# Reshaping a minibinder against a general stress protein

The binder covers a surface where the target's strands, neighbouring loops and a short helical stretch present a mix of hydrophobic and charged side chains. The target is a general stress protein containing an FMN-binding split barrel domain, and the binder is a helical minibinder of 73 residues.

Target sequence: MDSINQQQPEKNHEDLQGQSAGQKIKALAEKADTCFFCTRITTGLPLKVRPMAVREVDEQGNFWFLSAADSHKNADIATDRLVHLLFQGSTHSDFLSVAGIATISKDPEKIKALWNPILKTWFTEGIDDPRITVIQVATKEGYYWDNKHGNAIAFVKTLAGAATGITLDDSIEGKLRV

Starting binder: STPEERRRRLVEEVQDKMIEVRREARRRRLSKAEFRRKAEAVLEAYAPRLTPEMYEELKAFIEELLRLYFYEV

Predicted complex (target, then binder):
Amino acid sequence: MDSINQQQPEKNHEDLQGQSAGQKIKALAEKADTCFFCTRITTGLPLKVRPMAVREVDEQGNFWFLSAADSHKNADIATDRLVHLLFQGSTHSDFLSVAGIATISKDPEKIKALWNPILKTWFTEGIDDPRITVIQVATKEGYYWDNKHGNAIAFVKTLAGAATGITLDDSIEGKLRV
Amino acid sequence: STPEERRRRLVEEVQDKMIEVRREARRRRLSKAEFRRKAEAVLEAYAPRLTPEMYEELKAFIEELLRLYFYEV
């Protein structure tokens, strides 16, 4: 769905492609730290959703998670590889919506790279737990809502908004193509 | 064993007990507040055997378990 900002001057709308899209995805995902991980995108309604922490996001905007082999999400991905990841990085901004293709593996080098001792909370046998799998999400497209200059302008807008009639607008949004 | 190795083993022992508390709390669907109280009780039971550095590390571990309380894998 096109946003209203696509009808605005270019200063509040910027579509990103390739490396720029991946860099934006990485920045917003790292700021949020966590996401709603959505499965059954093409095969079921209502879709299935759970909160998850991102283990890694790369410069191309691809994501890695550790996941239990016997989880409902792994079963969902086995029959519908399309997933959606939804992020919110701040109270009123830094939103990211991405769609991608999930692949499940048991690559021991990647498991070692992504492992953190707190994951023993879920994987009781530690790093050698046989239920550990890796989910890679190869991001294809998305949309973002952000601020160009951070939150300083929002503070000034609150102080001046009623008196001036014209407020500074630091928002920016656009499509992402990887 | 070295004193540093003994301290590391003790921290890991307490972390494992806190993880068990969390596992039980999630199974029973206890509130975050009740989980915090139980995890803090574990920490305080060990406090006489901890250095200030170990105590702060374990407090931070409780906060991380709370931050991730609802998360899945």

All structures and changes in binding here come from prediction, not measurement. Each variant is made from, and compared with, the best design so far, called the parent.

## 1. Glu72 to Lys

Problem: Glu72, in the binder's tail, rests against target Arg50 and forms a backbone hydrogen bond with target Pro51. True or false: with Lys here, predicted binding falls below the parent's.

Solution: False; predicted binding is about as good, and the parent stays. Lys keeps both contacts, which suggests that neither depends on a negative charge.

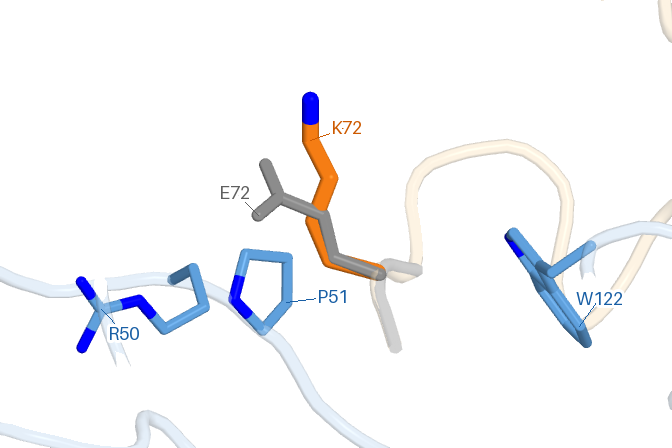
Glu72 to Lys, with the old side chain gray, the new one orange, and target Arg50, Pro51 and Trp122 blue. The close-ups each come from a single predicted structure, whose polar contacts are dashed; the text follows the consensus of the predictions, so the two can differ.

## 2. Phe70 to Tyr

Problem: Phe70, also in the binder's tail, only grazes target Pro51. Does swapping it for Tyr reduce predicted binding?

Solution: No, predicted binding holds, and the parent is unchanged. Tyr is just as peripheral, so its added hydroxyl probably has little to interact with.

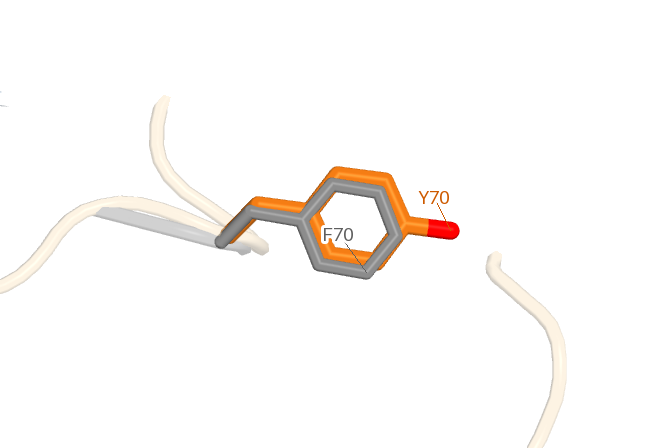
Phe70 to Tyr, with no target residue near enough to show.

## 3. Ile19 to Ala

Problem: Ile19, on the binder's first helix, lies against target Lys120 and Thr121. If the binder carried Ala here, would predicted binding get stronger?

Solution: Yes, it is predicted to strengthen, and this variant becomes the parent. Ala touches only Thr121, while binder Arg23 gains a hydrogen bond to that residue's backbone. A small, helix-friendly side chain may let the helix settle more comfortably.

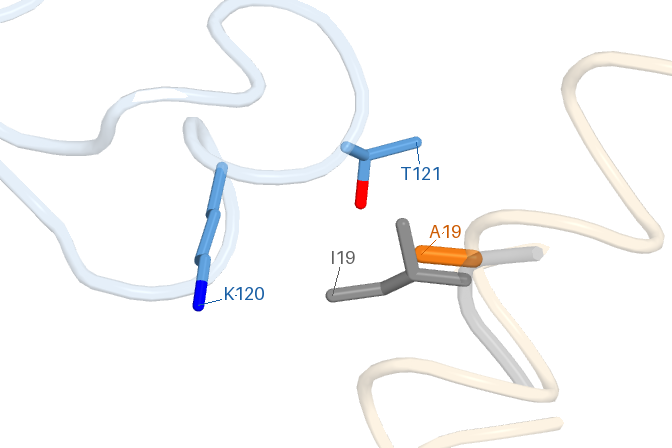
Ile19 to Ala, beside target Lys120 and Thr121.

## 4. Leu65 to Ala

Problem: Leu65, on the binder's third helix, contacts target Ile118 and Thr121. With Ala instead, would the modelled complex be more or less stable?

Solution: More stable, by prediction, so Ala65 is carried forward with Ala19. Ala65 only brushes Ile118, and binder Arg23 loses its bond to Thr121. However, binder Ala19 now meets target Lys120, and binder Phe61 reaches target Pro117. Removing bulk seems to help other residues fit.

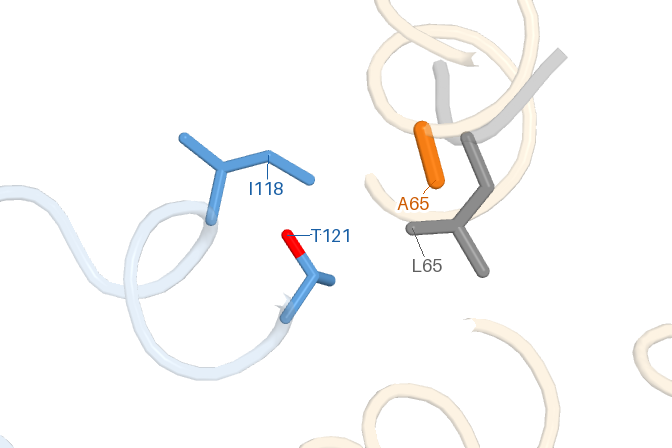
Leu65 to Ala, beside target Ile118 and Thr121.

## 5. Ala19 to Val

Problem: Binder Ala19 now touches target Lys120 and Thr121. Does Val here make a better predicted binder?

Solution: No, a far worse one, and Ala19 stays. Val adds contact with target Ile118, but binder Arg23 loses a hydrogen bond to the Lys120 backbone. Like the original Ile, Val branches right next to the backbone, a shape that may sit poorly in this helix against the target.

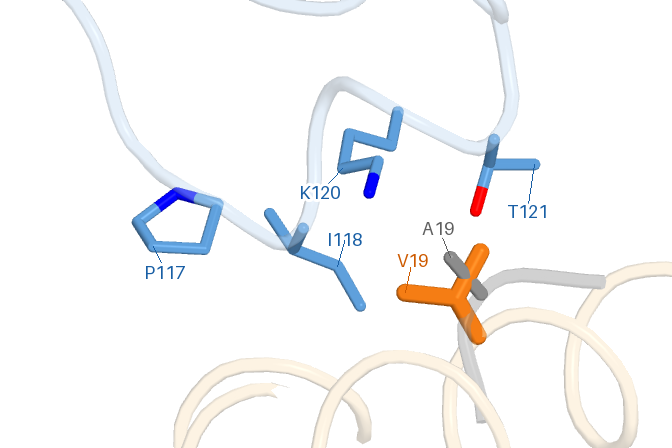
Ala19 to Val, among target Pro117, Ile118, Lys120 and Thr121.

## 6. Tyr71 to Ala

Problem: Tyr71, in the binder's tail, lies across target Thr34, Pro51 and Met52, with a hydrogen bond to Thr34. Its backbone also bonds to target Trp122. True or false: with Ala here, the binder is predicted to bind less well.

Solution: False; predicted binding is about the same, and the parent keeps Tyr. Only the backbone bond survives, so the ring apparently gives little net benefit despite its contacts.

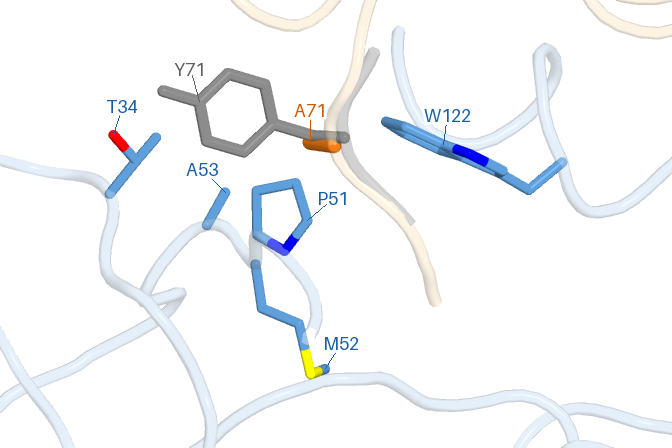
Tyr71 to Ala, with target Thr34, Pro51, Met52, Ala53 and Trp122.

## 7. Phe61 to Tyr

Problem: Phe61, on the binder's third helix, sits against target Pro117 and Ile118. Does Tyr here reduce predicted binding?

Solution: Yes, predicted binding drops sharply, and Phe stays. Tyr keeps Ile118 but loses Pro117, and binder Ala19 parts from target Lys120. In this parent, accommodating a polar hydroxyl may shift the ring on its hydrophobic patch.

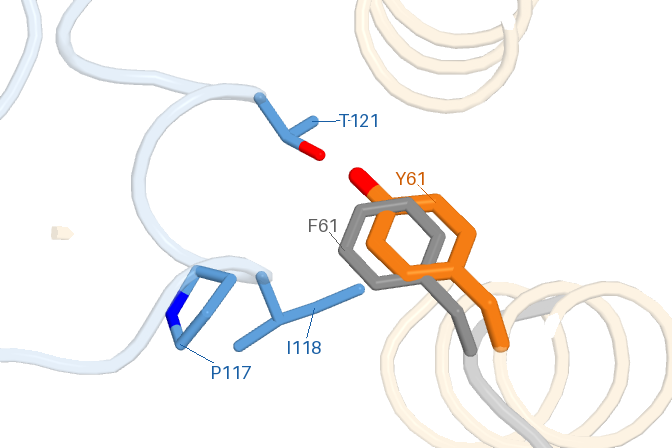
Phe61 to Tyr, near target Pro117, Ile118 and Thr121.

## 8. Ala39 to Leu

Problem: Ala39, on the binder's second helix, makes no lasting contact with the target. If the binder carried Leu here, would predicted binding get stronger?

Solution: No, it is predicted to weaken instead, and the swap is dropped. Leu makes no lasting contact either, so the interface contacts do not explain the result.

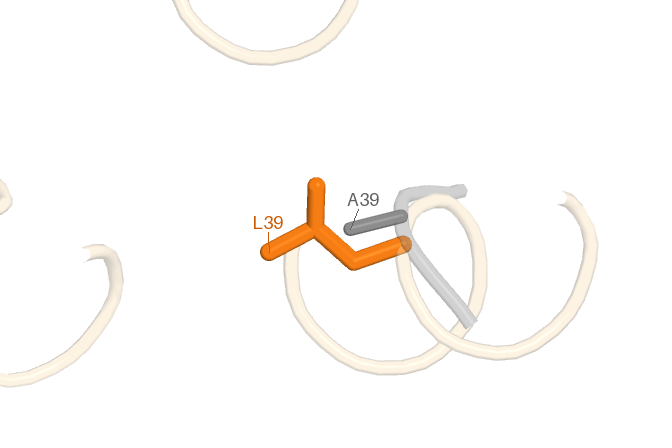
Ala39 to Leu, with no target residue close enough to appear.

## 9. Glu12 to Lys

Problem: Glu12, on the binder's first helix, makes only glancing contact with target Lys120. With Lys in its place, would the modelled complex be more or less stable?

Solution: Less stable in the prediction, so Glu12 remains. The swap puts a positive charge near Lys120, and repulsion is the likely cost. Charges can matter even where side chains hardly meet.

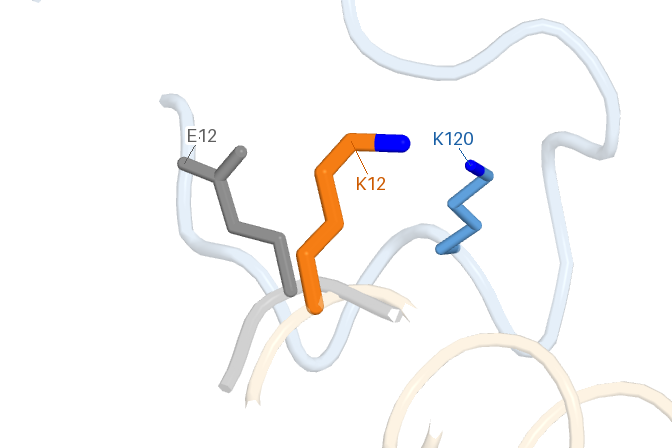
Glu12 to Lys, near target Lys120.

## 10. Arg67 to Gln

Problem: Arg67, on the binder's third helix, forms a salt bridge with target Asp33. Does Gln here make a better predicted binder?

Solution: No, a much worse one, and Arg67 is retained. Shorter and uncharged, Gln finds no steady partner on the target, which points to the salt bridge as an important anchor.

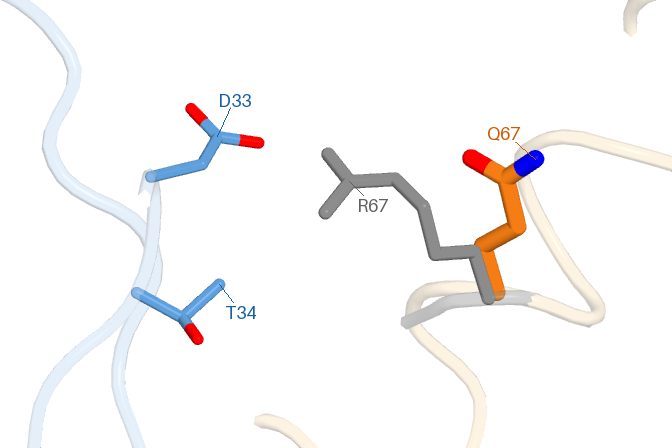
Arg67 to Gln, with target Asp33 and Thr34.

## 11. Leu68 to Phe

Problem: Leu68, on the binder's third helix, nestles against target Ile118 and Trp122. True or false: with Phe here, predicted binding falls short of the parent's.

Solution: True, it is predicted to bind less well, and Leu stays. Phe contacts target Thr34 and Ala53 instead. The rigid ring may not fit where Leu does, and its new contacts apparently fail to compensate.

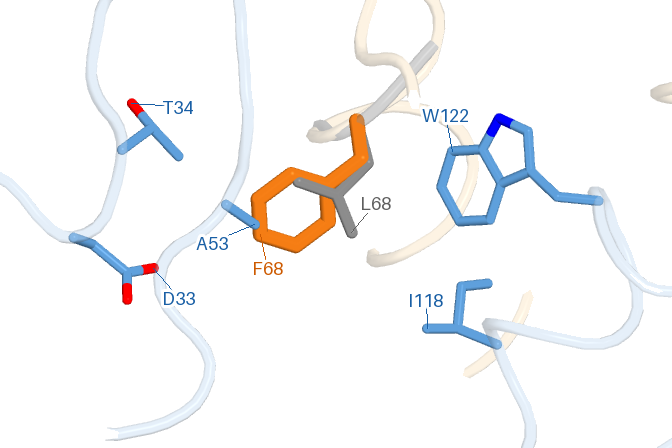
Leu68 to Phe, among target Asp33, Thr34, Ala53, Ile118 and Trp122.

## 12. Glu72 to Leu

Problem: Binder Glu72 still leans on target Arg50 and shares a backbone hydrogen bond with target Pro51. Does Leu here reduce predicted binding?

Solution: Yes, it reduces it, and the parent stands. Both contacts persist, so they offer no explanation. Since Lys is tolerated, this position may prefer a long polar side chain of either charge.

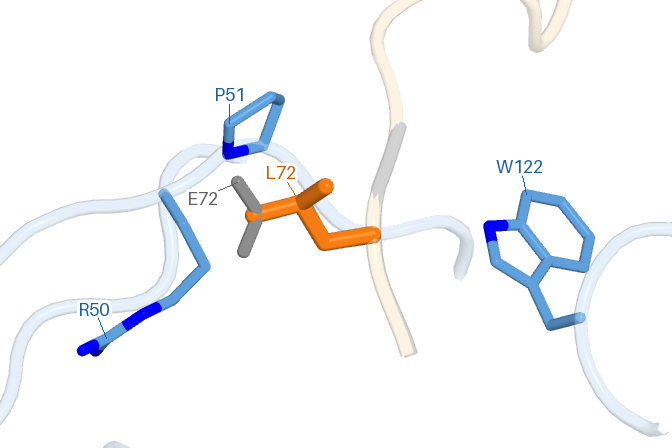
Glu72 to Leu, with target Arg50, Pro51 and Trp122.

## 13. Arg22 to Met and Tyr71 to Ala

Problem: Arg22, on the binder's first helix, lies against target Thr121 and Trp122. Binder Tyr71 contacts target Thr34, Pro51, Met52 and, through its backbone, Trp122. If the binder carried Met22 and Ala71 together, would predicted binding get stronger?

Solution: Yes, it is predicted to strengthen, and both swaps enter the parent. Met22 keeps Arg's partners and adds target Ile118, while Ala71 only skims the surface. Along the first helix, Gln15 gains contact with target Pro117, Arg26 meets Trp122, and Arg23 bonds to the Thr121 backbone. Binder Ala19, Glu64 and Leu68 loosen from Thr121, Ile118 and Trp122, respectively.

Flexible, nonpolar Met plausibly suits this hydrophobic patch. Ala71 alone changes little in the same parent (variant 6), so the gain probably needs Met22, whether by itself or in cooperation with Ala71.

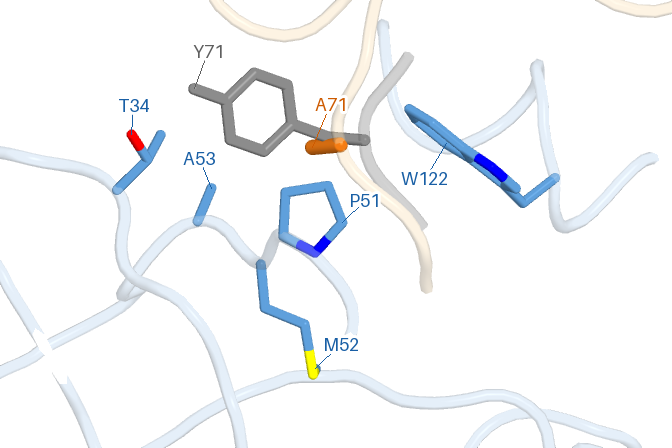
Tyr71 to Ala, beside target Thr34, Pro51, Met52, Ala53 and Trp122.

## 14. Glu72 to Leu

Problem: In the new parent, binder Glu72 has the same contacts with target Arg50 and Pro51. If Leu went in now, would the modelled complex be more or less stable?

Solution: It is again predicted to be less stable, so Glu stays. Leu keeps those contacts and adds packing against Pro51, and binder Ala71 settles onto target Met52, but binder Arg23 loses its bond to target Thr121. The repeated result supports a preference for a polar residue here.

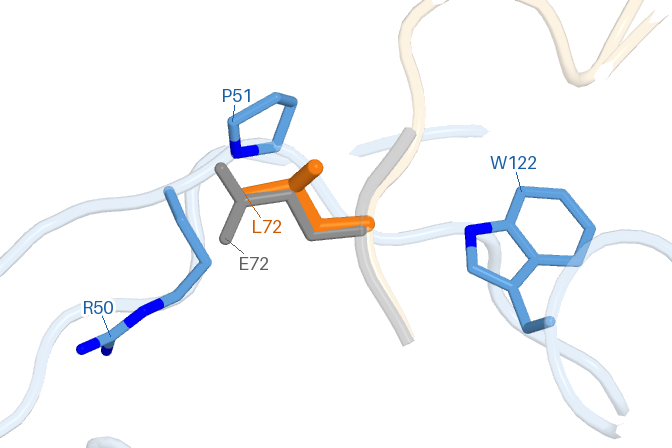
Glu72 to Leu, beside target Arg50, Pro51 and Trp122.

## 15. Phe61 to Tyr

Problem: Binder Phe61 still covers target Pro117 and Ile118. Does Tyr make this parent a better predicted binder?

Solution: No, it is about the same, and Phe is kept. Tyr holds both contacts. Binder Glu64 gains contact with Ile118 as binder Met22 loses it, and binder Ala19 again leaves target Lys120. Keeping Pro117 may explain the contrast with variant 7: a swap's effect can depend on its parent.

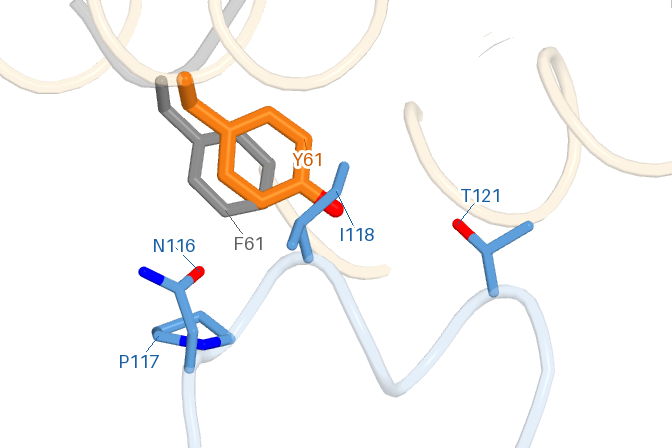
Phe61 to Tyr, with target Asn116, Pro117, Ile118 and Thr121.

## 16. Ala71 to Leu

Problem: Binder Ala71 lightly touches target Pro51, Met52, Ala53 and Trp122. True or false: with Leu here, the binder is predicted to bind less well.

Solution: False; predicted binding is about equal, and Ala71 remains. Leu fits against target Thr34, Pro51, Met52 and Ala53. Binder Leu68 regains Trp122 and binder Glu72 meets target Lys73, but binder Arg67 comes near the like charge of target Arg55. Repulsion may offset the gains, or, as variant 6 suggests, packing here may count for little.

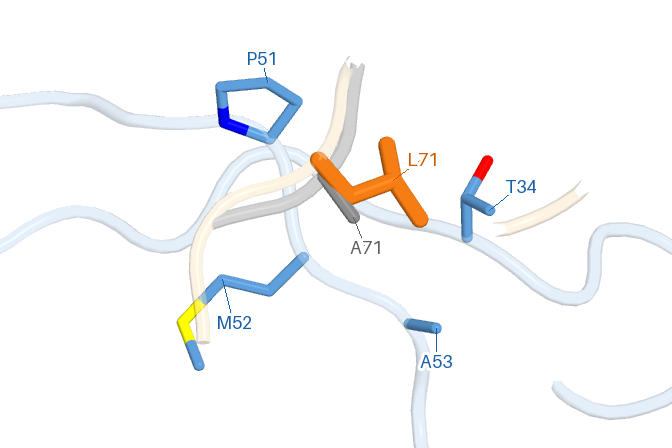
Ala71 to Leu, among target Thr34, Pro51, Met52 and Ala53.

## 17. Ala19 to Met and Leu68 to Ala

Problem: Binder Ala19 rests on target Lys120, while binder Leu68 only grazes target Ala53, Ile118 and Trp122. Does introducing Met19 and Ala68 together reduce predicted binding?

Solution: No, predicted binding holds, and the parent stays. Met19 reaches target Ile118, Lys120 and Thr121, while Ala68 just brushes Trp122. Binder Gln15, Met22 and Arg23 lose contact with target Pro117, Ile118 and Thr124, respectively. The swaps could mask each other, but the result fits the idea that branching near the backbone matters more than size at position 19.

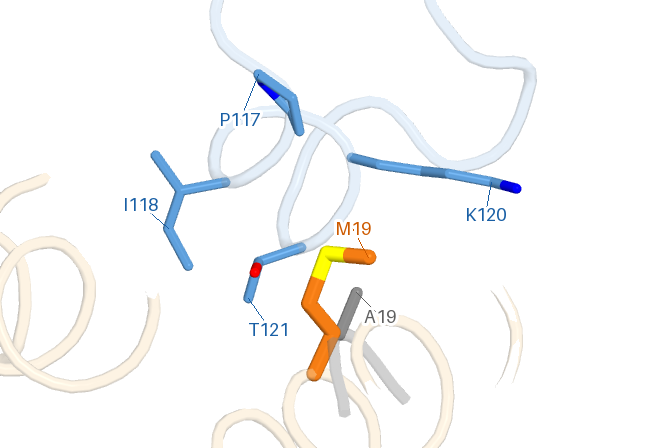
Ala19 to Met, with target Pro117, Ile118, Lys120 and Thr121.

## What this target wants from a binder

The best design is variant 13, carrying Ile19 to Ala, Arg22 to Met, Leu65 to Ala and Tyr71 to Ala. It is predicted to bind far better than the starting design, and its interface is modelled with confidence.

Final binder: STPEERRRRLVEEVQDKMAEVMREARRRRLSKAEFRRKAEAVLEAYAPRLTPEMYEELKAFIEEALRLYFAEV

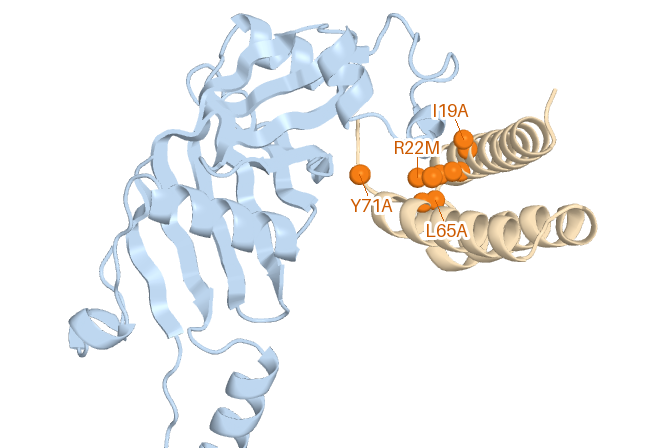
The final complex, with the target pale blue, the binder pale orange, and side chains that differ from the start as orange spheres.

The predictions favor a close hydrophobic fit around target Pro117, Ile118, Thr121 and Trp122. The binder supplies it with an aromatic ring at 61, flexible Met at 22 (tested only alongside Ala71), and small residues at 19 and 65. Binder Gln15 and Arg26 add packing, though neither is tested directly.

Among the polar contacts, the predictions strongly favor binder Arg67 opposite target Asp33. Binder Asp16 pairs with target Lys120, and binder Arg23 bonds to the backbone of Lys120 and Thr121. In the binder's tail, Glu72 and Val73 make backbone hydrogen bonds to target Pro51 and Lys73, respectively. Position 72 does best with a polar side chain, while 70 and 71 tolerate the swaps tried.

The predictions argue against Val or Ile at binder position 19, Leu at 39, 65 or 72, Phe at 68, a positive charge at 12, and loss of the salt bridge at 67. Tyr at 61 is harmless in one parent and very costly in another, so they favor Phe as the safer choice.